A surface on which aromatic and methionine side chains lie among glutamates, histidines and exposed backbone poses a double problem: a binder must cover the apolar groups without leaving the polar ones buried and unpaired. The site considered here, on a DUF952 domain-containing protein from Deinococcus, was of this kind, and a series of antibody Fv variants was ranked against it. All structures and effects on binding were computed rather than measured.

Target sequence: MTHITTPAAWAAAQRAGVYSAPSMEMQGFIHLSAPAQVIGVANFLYAGQSGLLLLVIDPAKLRAELRWEEYEPGSPHFPHLYGPLNLDAVTEVLPFEAGADGRFELPARLRS

Starting Fv: VH: EVQLVQSGAEVKKPGASVKVSCKASGYNFTLKAMHWVRQAPGQGLEWIGGIDVTYGISYYRRKFQGRVTMTADTSTSTVYMELSSLRSEDTAVYYCARRNLRTPPPKYALHYWGQGTLVTVSS VL: DVQVTQSPSSLSASVGDRVTITCRSSQSLYRFDVMITVSWYLHKPGKAPQLLIYDISSRASGVPDRFSGSGSGTDFTLTISSLQPEDFATYYCLQSWVQGGTFGQGTKVEIK

This is the structural model for those sequences.
Amino acid sequence: MTHITTPAAWAAAQRAGVYSAPSMEMQGFIHLSAPAQVIGVANFLYAGQSGLLLLVIDPAKLRAELRWEEYEPGSPHFPHLYGPLNLDAVTEVLPFEAGADGRFELPARLRS
Amino acid sequence: EVQLVQSGAEVKKPGASVKVSCKASGYNFTLKAMHWVRQAPGQGLEWIGGIDVTYGISYYRRKFQGRVTMTADTSTSTVYMELSSLRSEDTAVYYCARRNLRTPPPKYALHYWGQGTLVTVSS
Amino acid sequence: DVQVTQSPSSLSASVGDRVTITCRSSQSLYRFDVMITVSWYLHKPGKAPQLLIYDISSRASGVPDRFSGSGSGTDFTLTISSLQPEDFATYYCLQSWVQGGTFGQGTKVEIK
């Protein structure tokens, strides 16, 4: 599992002992992505942005309920975390930068 | 039945900080979250950020990142928003607002609002 | 941040008129597991905003039947079927998405 965030949000999570995102209050869950899904999300929502982080998450270590859900009928399923992200489930924190063309690529560590 | 009561108006100079309080009360109330919204003179509403009180995690709109801090004191059911390095364009009415905790989370809306706190930034 | 545009910015109307206000995001957020919900608020000078519609089409408690919401994709609509004297106010949509919420710029409904 992966999650795109900012250094500020990650630093706040480290001080608090758990990670949360605005969608938790607004929608009731945190949006996660499989590695195969995250680049589409990145290029759609974050194109041209710099200074991002990619959280690498072990789903076996999650304490909150993970549900794989469609966002509309017939869409791919995405992982939704129905609670805060416990920090010990985060196995890596990677710099996540767009290339010169403003598009993201999966970090080499996550490529099969 | 939920009431949000904010601290009084503030006048500040550029470069200073302001801390606005929002005290929540009501029958069977539990302080779990709060959002902050402002309106500058002649402008629309602008979401600033929110705090998850249960875990003490705040999240802010990017333009405020680095200048805003939201905290809570559960013993007094009070949430605070502090805005630093004030500029004249930060002059606004600041509202705290909260969703109805009785609705399912996917149906998010800001149901309860404080009365507003005028913050004026002038030389 | 997603940009949200309301249309029109202002309008003049008479009591009894049907009023339609549109809230449009700068891009469709239904792709890649970006969920949007929309709420609508009424705001009068010197008062706190008041929730009218949540979850696109649900009326908040105590809100009259003349208020209705609809929409999907990038386009969401608030309709007032028969404008009343107390309805002259500024209306805001709030679009909620993975990185937070964005208000539209507001629509001022004035008496003709």

Numbering is sequential along each chain. Binder residues carry the prefix H: (heavy) or L: (light), and unprefixed residues belong to the target. Each variant was built on the best design so far and compared with it, and only predicted improvements were carried forward.

L:F32Y/L:D33R, in CDR-L1, was predicted to leave binding about as tight. L:D33 had hydrogen-bonded to H31 and H80, whereas the arginine formed a salt bridge with E69 and a backbone hydrogen bond to Q27. The tyrosine still covered G40, V41 and F44 but lost the backbone bond to Y71. One set of polar contacts may have compensated for another.

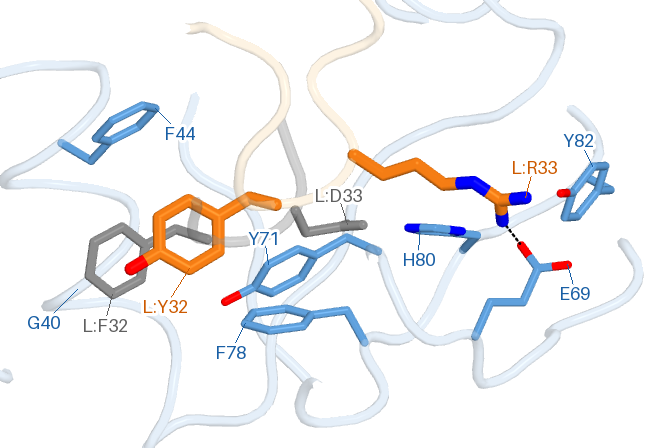
L:D33R and L:F32Y near F44, E69, Y71 and H80, with old side chains in gray, new ones in orange and target residues in blue. Here and below, any dashes link polar atoms that lie close in one sampled model; the description keeps to bonds found in a majority of the models.

When H:Y55M/H:R99N was modeled, the complex was destabilized. In CDR-H2, H:Y55 had rested against V18 and P84, but methionine only grazed A12. In CDR-H3, the short, neutral asparagine could not replace the salt bridge from H:R99 to E25. The pose also shifted, and either substitution could have been responsible.

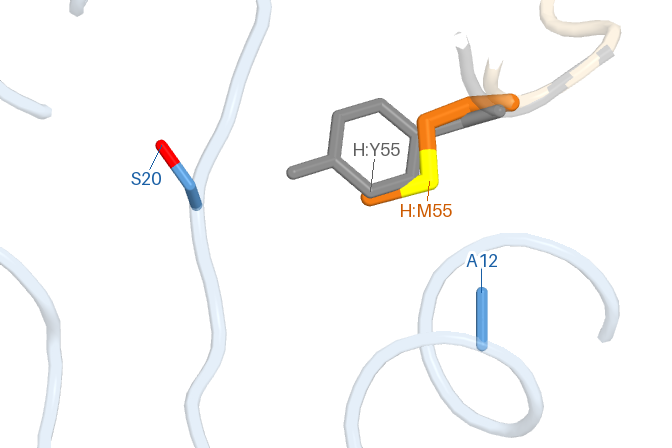
H:Y55M near A12 and S20, with the old binder superimposed on the new pose.

The computed effect of H:Y108F/L:G101I was favorable, making this the best design so far. In CDR-H3, the phenylalanine kept the tyrosine's contact with M26 and also met E25. In CDR-L3, isoleucine lay against M26, which glycine had scarcely reached, and H:H35 joined them. Fuller burial of this apolar methionine plausibly explained the gain, although the substitutions were not separated.

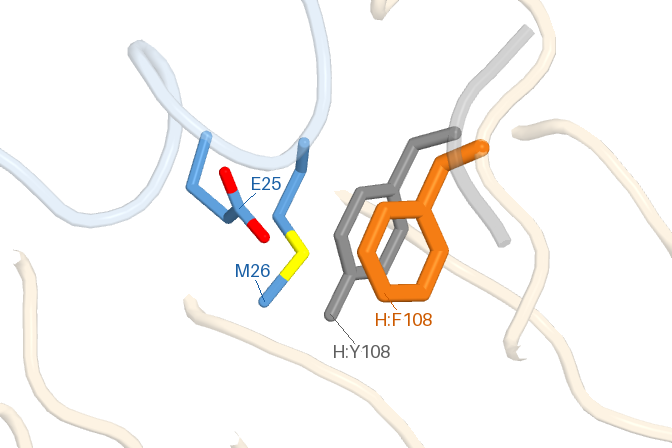
H:Y108F beside E25 and M26.

For H:F108P/L:D33S, the predicted result was a loss of binding. Proline retained contact with M26 but not E25. Serine made a backbone hydrogen bond to Q27 while giving up the aspartate's bonds to H31 and H80 and its contacts with Y71 and F78. This comparison alone could not apportion the cost between the sites.

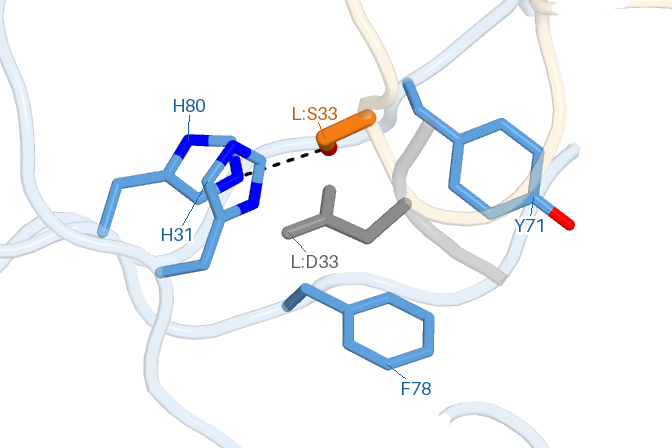
L:D33S with H31, Y71, F78 and H80.

With H:D52L/L:S28W, modeled affinity roughly matched that of the best design so far. The CDR-H2 aspartate had only brushed S20, and leucine instead leaned on E25, a charged partner ill suited to it. In CDR-L1, tryptophan touched F44 less than serine had. The added hydrophobic bulk apparently found little to bury.

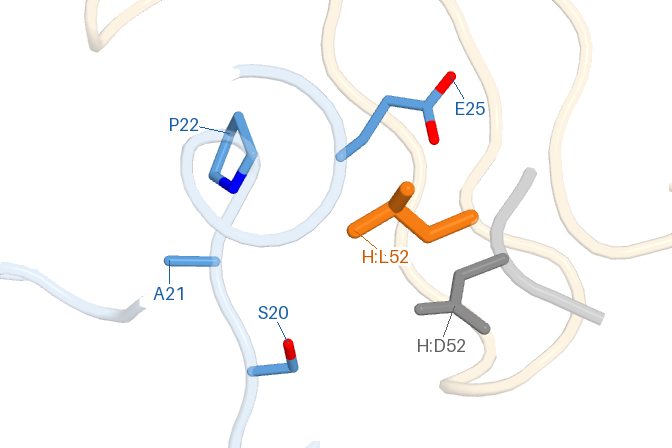
H:D52L near S20, A21, P22 and E25.

L:R31H/L:M35R, in CDR-L1, left predicted binding essentially as it was. L:R31 had lain against F44, whereas histidine only skimmed P76 and F78. The new arginine kept the methionine's contact with Y71 but lost F29 and the backbone bond to Q27. New contacts from L:L29 to F44 and L:Y30 to Y71 may have offset these losses.

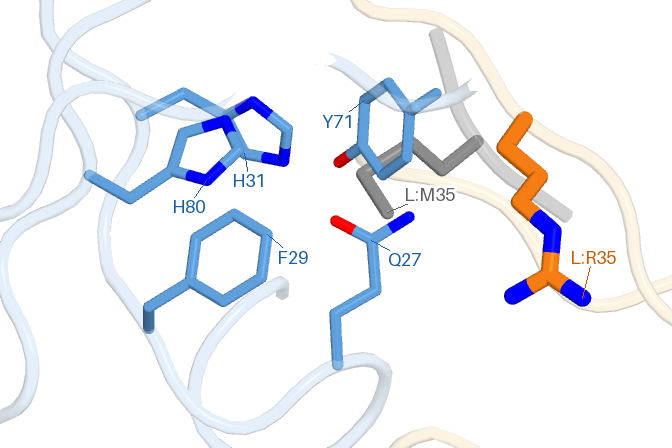
L:M35R with Q27, F29 and Y71.

L:R31P/L:M35R was expected to leave the Fv binding about as tightly. Proline likewise withdrew from F44, but here L:R35 preserved the contacts with Q27, F29 and Y71 and added a hydrogen bond to the E70 backbone. Meanwhile L:F32 lost V41 and its backbone bond to Y71, so gains and losses within the loop perhaps canceled.

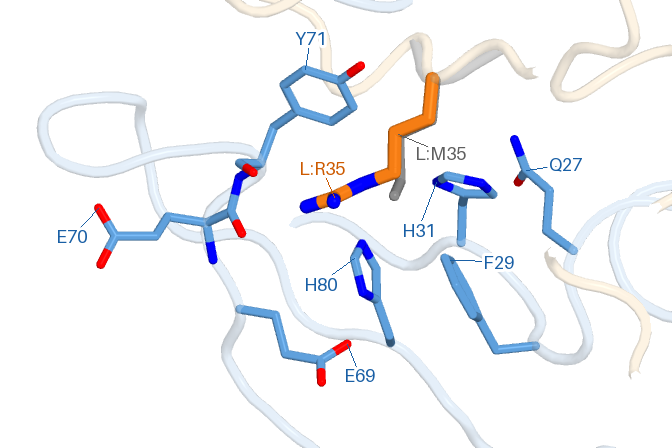
L:M35R with Q27, F29, E70 and Y71.

When L:D33S/L:S58N was modeled, the stability of the complex was largely unaffected. Serine again forfeited the hydrogen bonds to H31 and H80, while neither residue at L:58, in CDR-L2, engaged the target steadily. The aspartate's bonds thus seemed dispensable, perhaps because burying a carboxylate costs much of what they return. By inference, H:F108P was the likelier cause of the earlier loss.

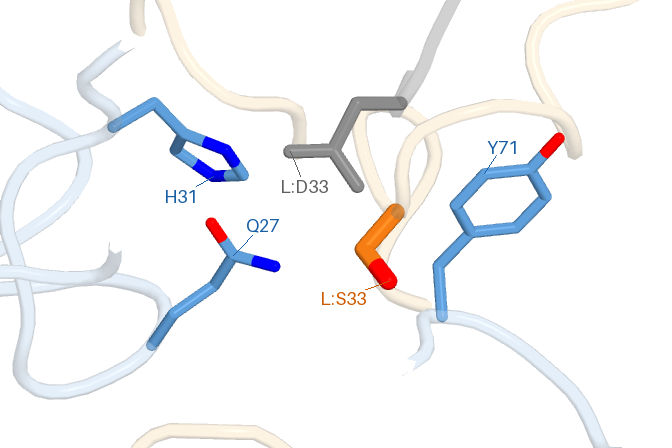
L:D33S near Q27, H31 and Y71, with the old binder superimposed on the new pose.

For L:M35R/L:V98N, the computed result was a gain in binding, and both substitutions were carried forward. In CDR-L3, valine had simply touched H31. Asparagine kept that contact, hydrogen-bonded to Q27 and H31, and paired its backbone with that of S23. L:R35 retained the methionine's partners and bonded to the E70 backbone. Because L:M35R had brought no gain in its other pairings, the amide, which both donates and accepts hydrogen bonds, probably mattered, alone or together with the arginine.

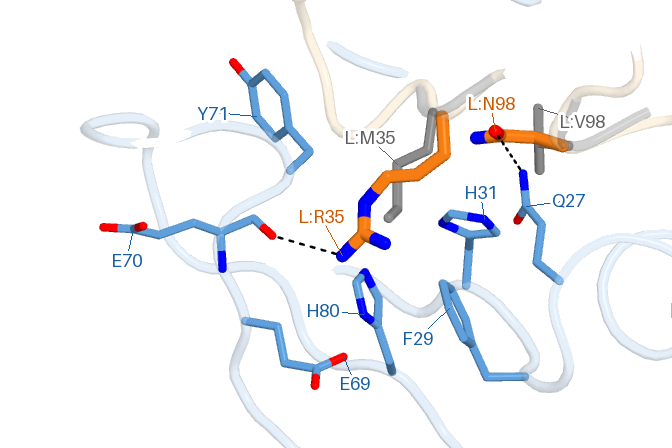
L:M35R and L:V98N with Q27, F29, H31, E70 and Y71.

H:Y55F/H:I57T, in CDR-H2, had a predicted affinity close to that of the best design so far. Phenylalanine stayed against P84 and exchanged V18 for S20 and M24, suggesting that the tyrosine hydroxyl was unnecessary. The smaller threonine lost the isoleucine's contact with A16 and only approached A12 and S20, at no evident net cost.

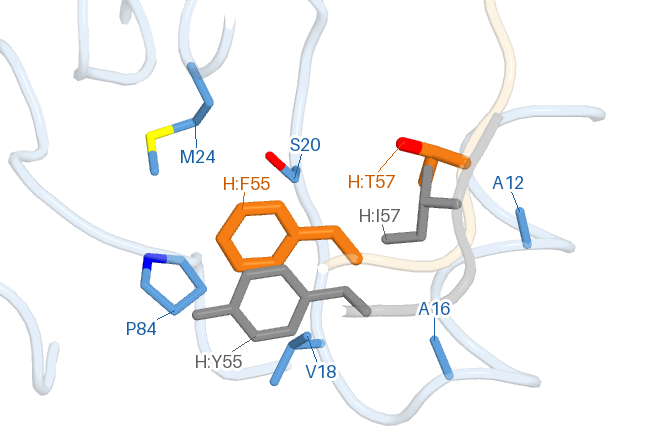
H:Y55F and H:I57T with A16, V18, S20, M24 and P84.

H:I57H/L:S96A strengthened modeled binding and became the best design so far. Where isoleucine had met only A16, histidine fitted against A12, A13, Y19 and S20 and hydrogen-bonded to the backbone of V18 and S20, as suits a flat ring with polar nitrogens. Nearby, H:Y55 gained S20 and M24. In CDR-L3, L:96 remained at the fringe of M26. The visible changes thus centered on the histidine, but a contribution from alanine could not be excluded.

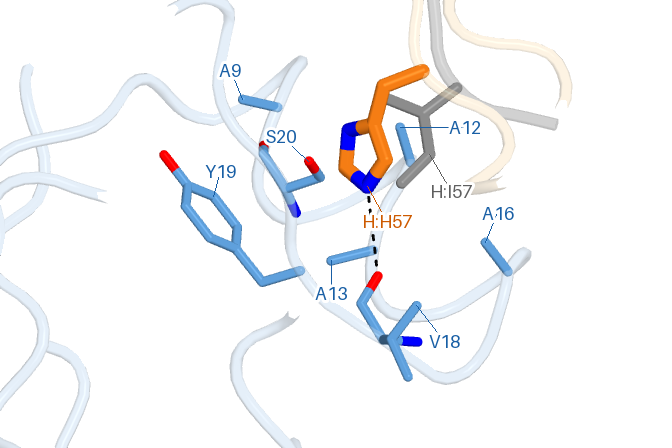
H:I57H among A12, A13, V18, Y19 and S20.

H:P105N/L:F32Y was predicted to leave binding about equally tight. In CDR-H3, asparagine kept the proline's contacts with Q27 and G28 and added hydrogen bonds to the backbone of M24 and E25. Tyrosine reproduced the phenylalanine's contacts, including those with G40, V41 and F44. The new hydrogen bonds may merely have replaced bonds to water.

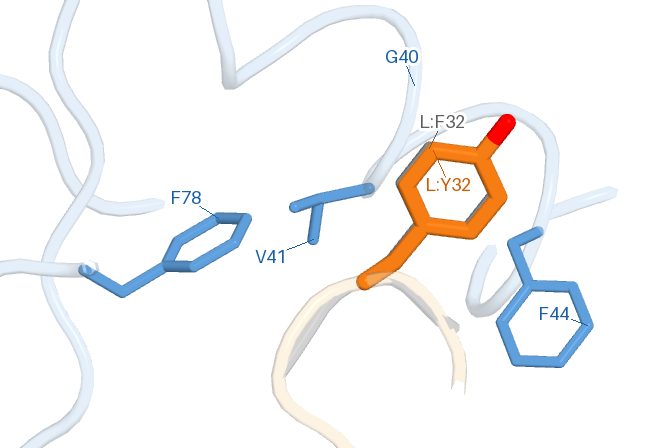
L:F32Y beside G40, V41, F44 and F78.

When H:H57I/L:Q99E was modeled, the complex was about as stable as before. Isoleucine touched A16, V18 and S20 without the histidine's bonds to the backbone, while glutamate in CDR-L3 kept the glutamine's hydrogen bond to Y46 and also settled against that residue. Either glutamate compensated, or the histidine mattered less than its contacts implied.

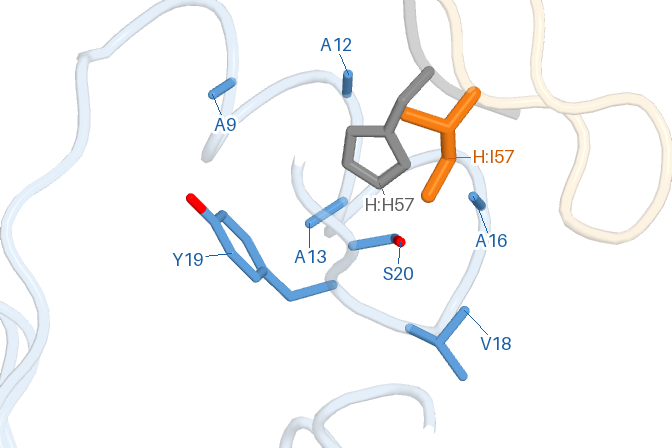
H:H57I with A16, V18, Y19 and S20.

For H:Y55M/L:G100M, the computed result was a loss of binding. H:M55 kept V18 and S20 but lacked the ring's contacts with M24 and P84, and H:H57 lost its bond to the V18 backbone. In CDR-L3, methionine engaged M26 no better than glycine had. Removal of the ring was a plausible cause, although replacing glycine could also have strained its loop.

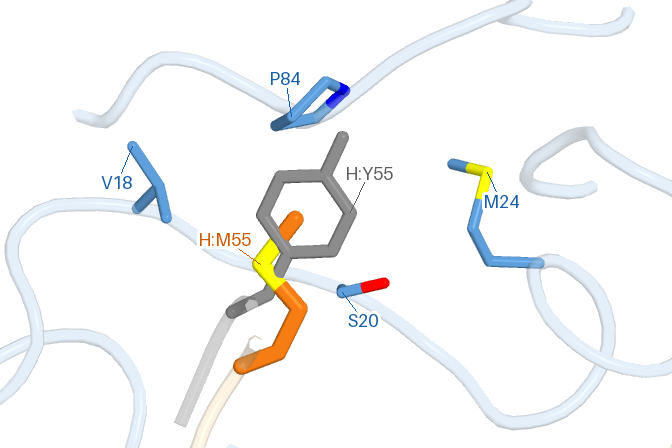
H:Y55M with V18, S20, M24 and P84.

With H:H57I/L:N98D, predicted affinity decreased. Isoleucine again lacked the bonds to the V18 and S20 backbone. Aspartate preserved the backbone pairing with S23 but lost the hydrogen bonds to Q27 and H31, and L:R35 released the E70 backbone. Since H:H57I had been tolerated alongside L:Q99E, the likelier cause was the exchange of a neutral amide for a carboxylate unable to donate hydrogen bonds.

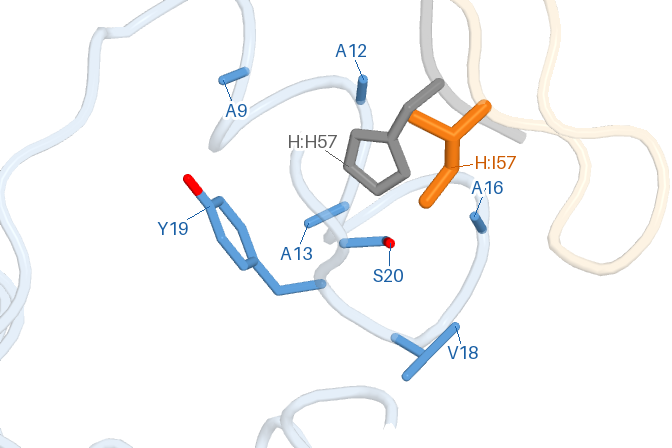
H:H57I with A12, A13, A16, V18 and S20.

The best design overall therefore combined H:I57H/H:Y108F with L:M35R/L:S96A/L:V98N/L:G101I. It ranked far above the starting Fv in predicted binding, and its interface was modeled with confidence.

Final Fv: VH: EVQLVQSGAEVKKPGASVKVSCKASGYNFTLKAMHWVRQAPGQGLEWIGGIDVTYGHSYYRRKFQGRVTMTADTSTSTVYMELSSLRSEDTAVYYCARRNLRTPPPKFALHYWGQGTLVTVSS VL: DVQVTQSPSSLSASVGDRVTITCRSSQSLYRFDVRITVSWYLHKPGKAPQLLIYDISSRASGVPDRFSGSGSGTDFTLTISSLQPEDFATYYCLQAWNQGITFGQGTKVEIK

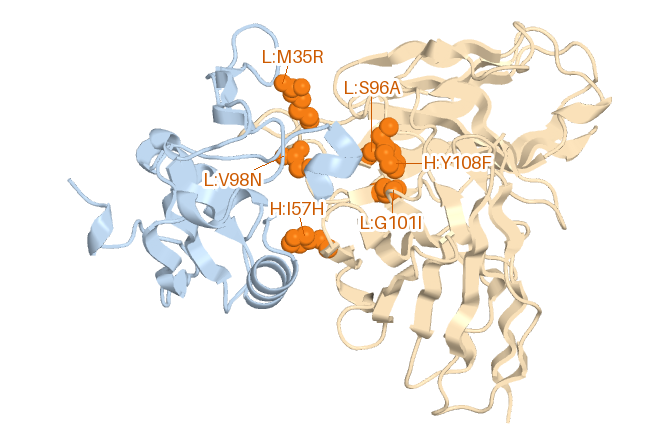
The whole final complex, with the target in pale blue, the binder in pale orange and side chains that differ from the start as orange spheres.

Taken together, the predictions favored an apolar enclosure for M26, supplied by H:F108 and L:I101, and a neutral amide at L:98 to pair with Q27 and H31. They also favored an aromatic ring at H:55, either tyrosine or phenylalanine, against P84. In the preferred interface, H:R99 paired with E25, an aromatic residue at L:32 covered G40, V41 and F44, and L:R35 reached E69 and the E70 backbone. Histidine at H:57, introduced with alanine at L:96, satisfied the backbone of V18 and S20, although its own contribution remained uncertain. Because all substitutions were paired, each of these assignments was an inference.

The predictions disfavored variants with methionine at H:55, proline at H:108 or aspartate at L:98, as well as those that removed the arginine at H:99 or the glycine at L:100. Extra bulk at H:52 and L:28 or extra hydrogen bonds from H:105 brought no predicted benefit, and L:33 tolerated very different side chains despite its close contacts.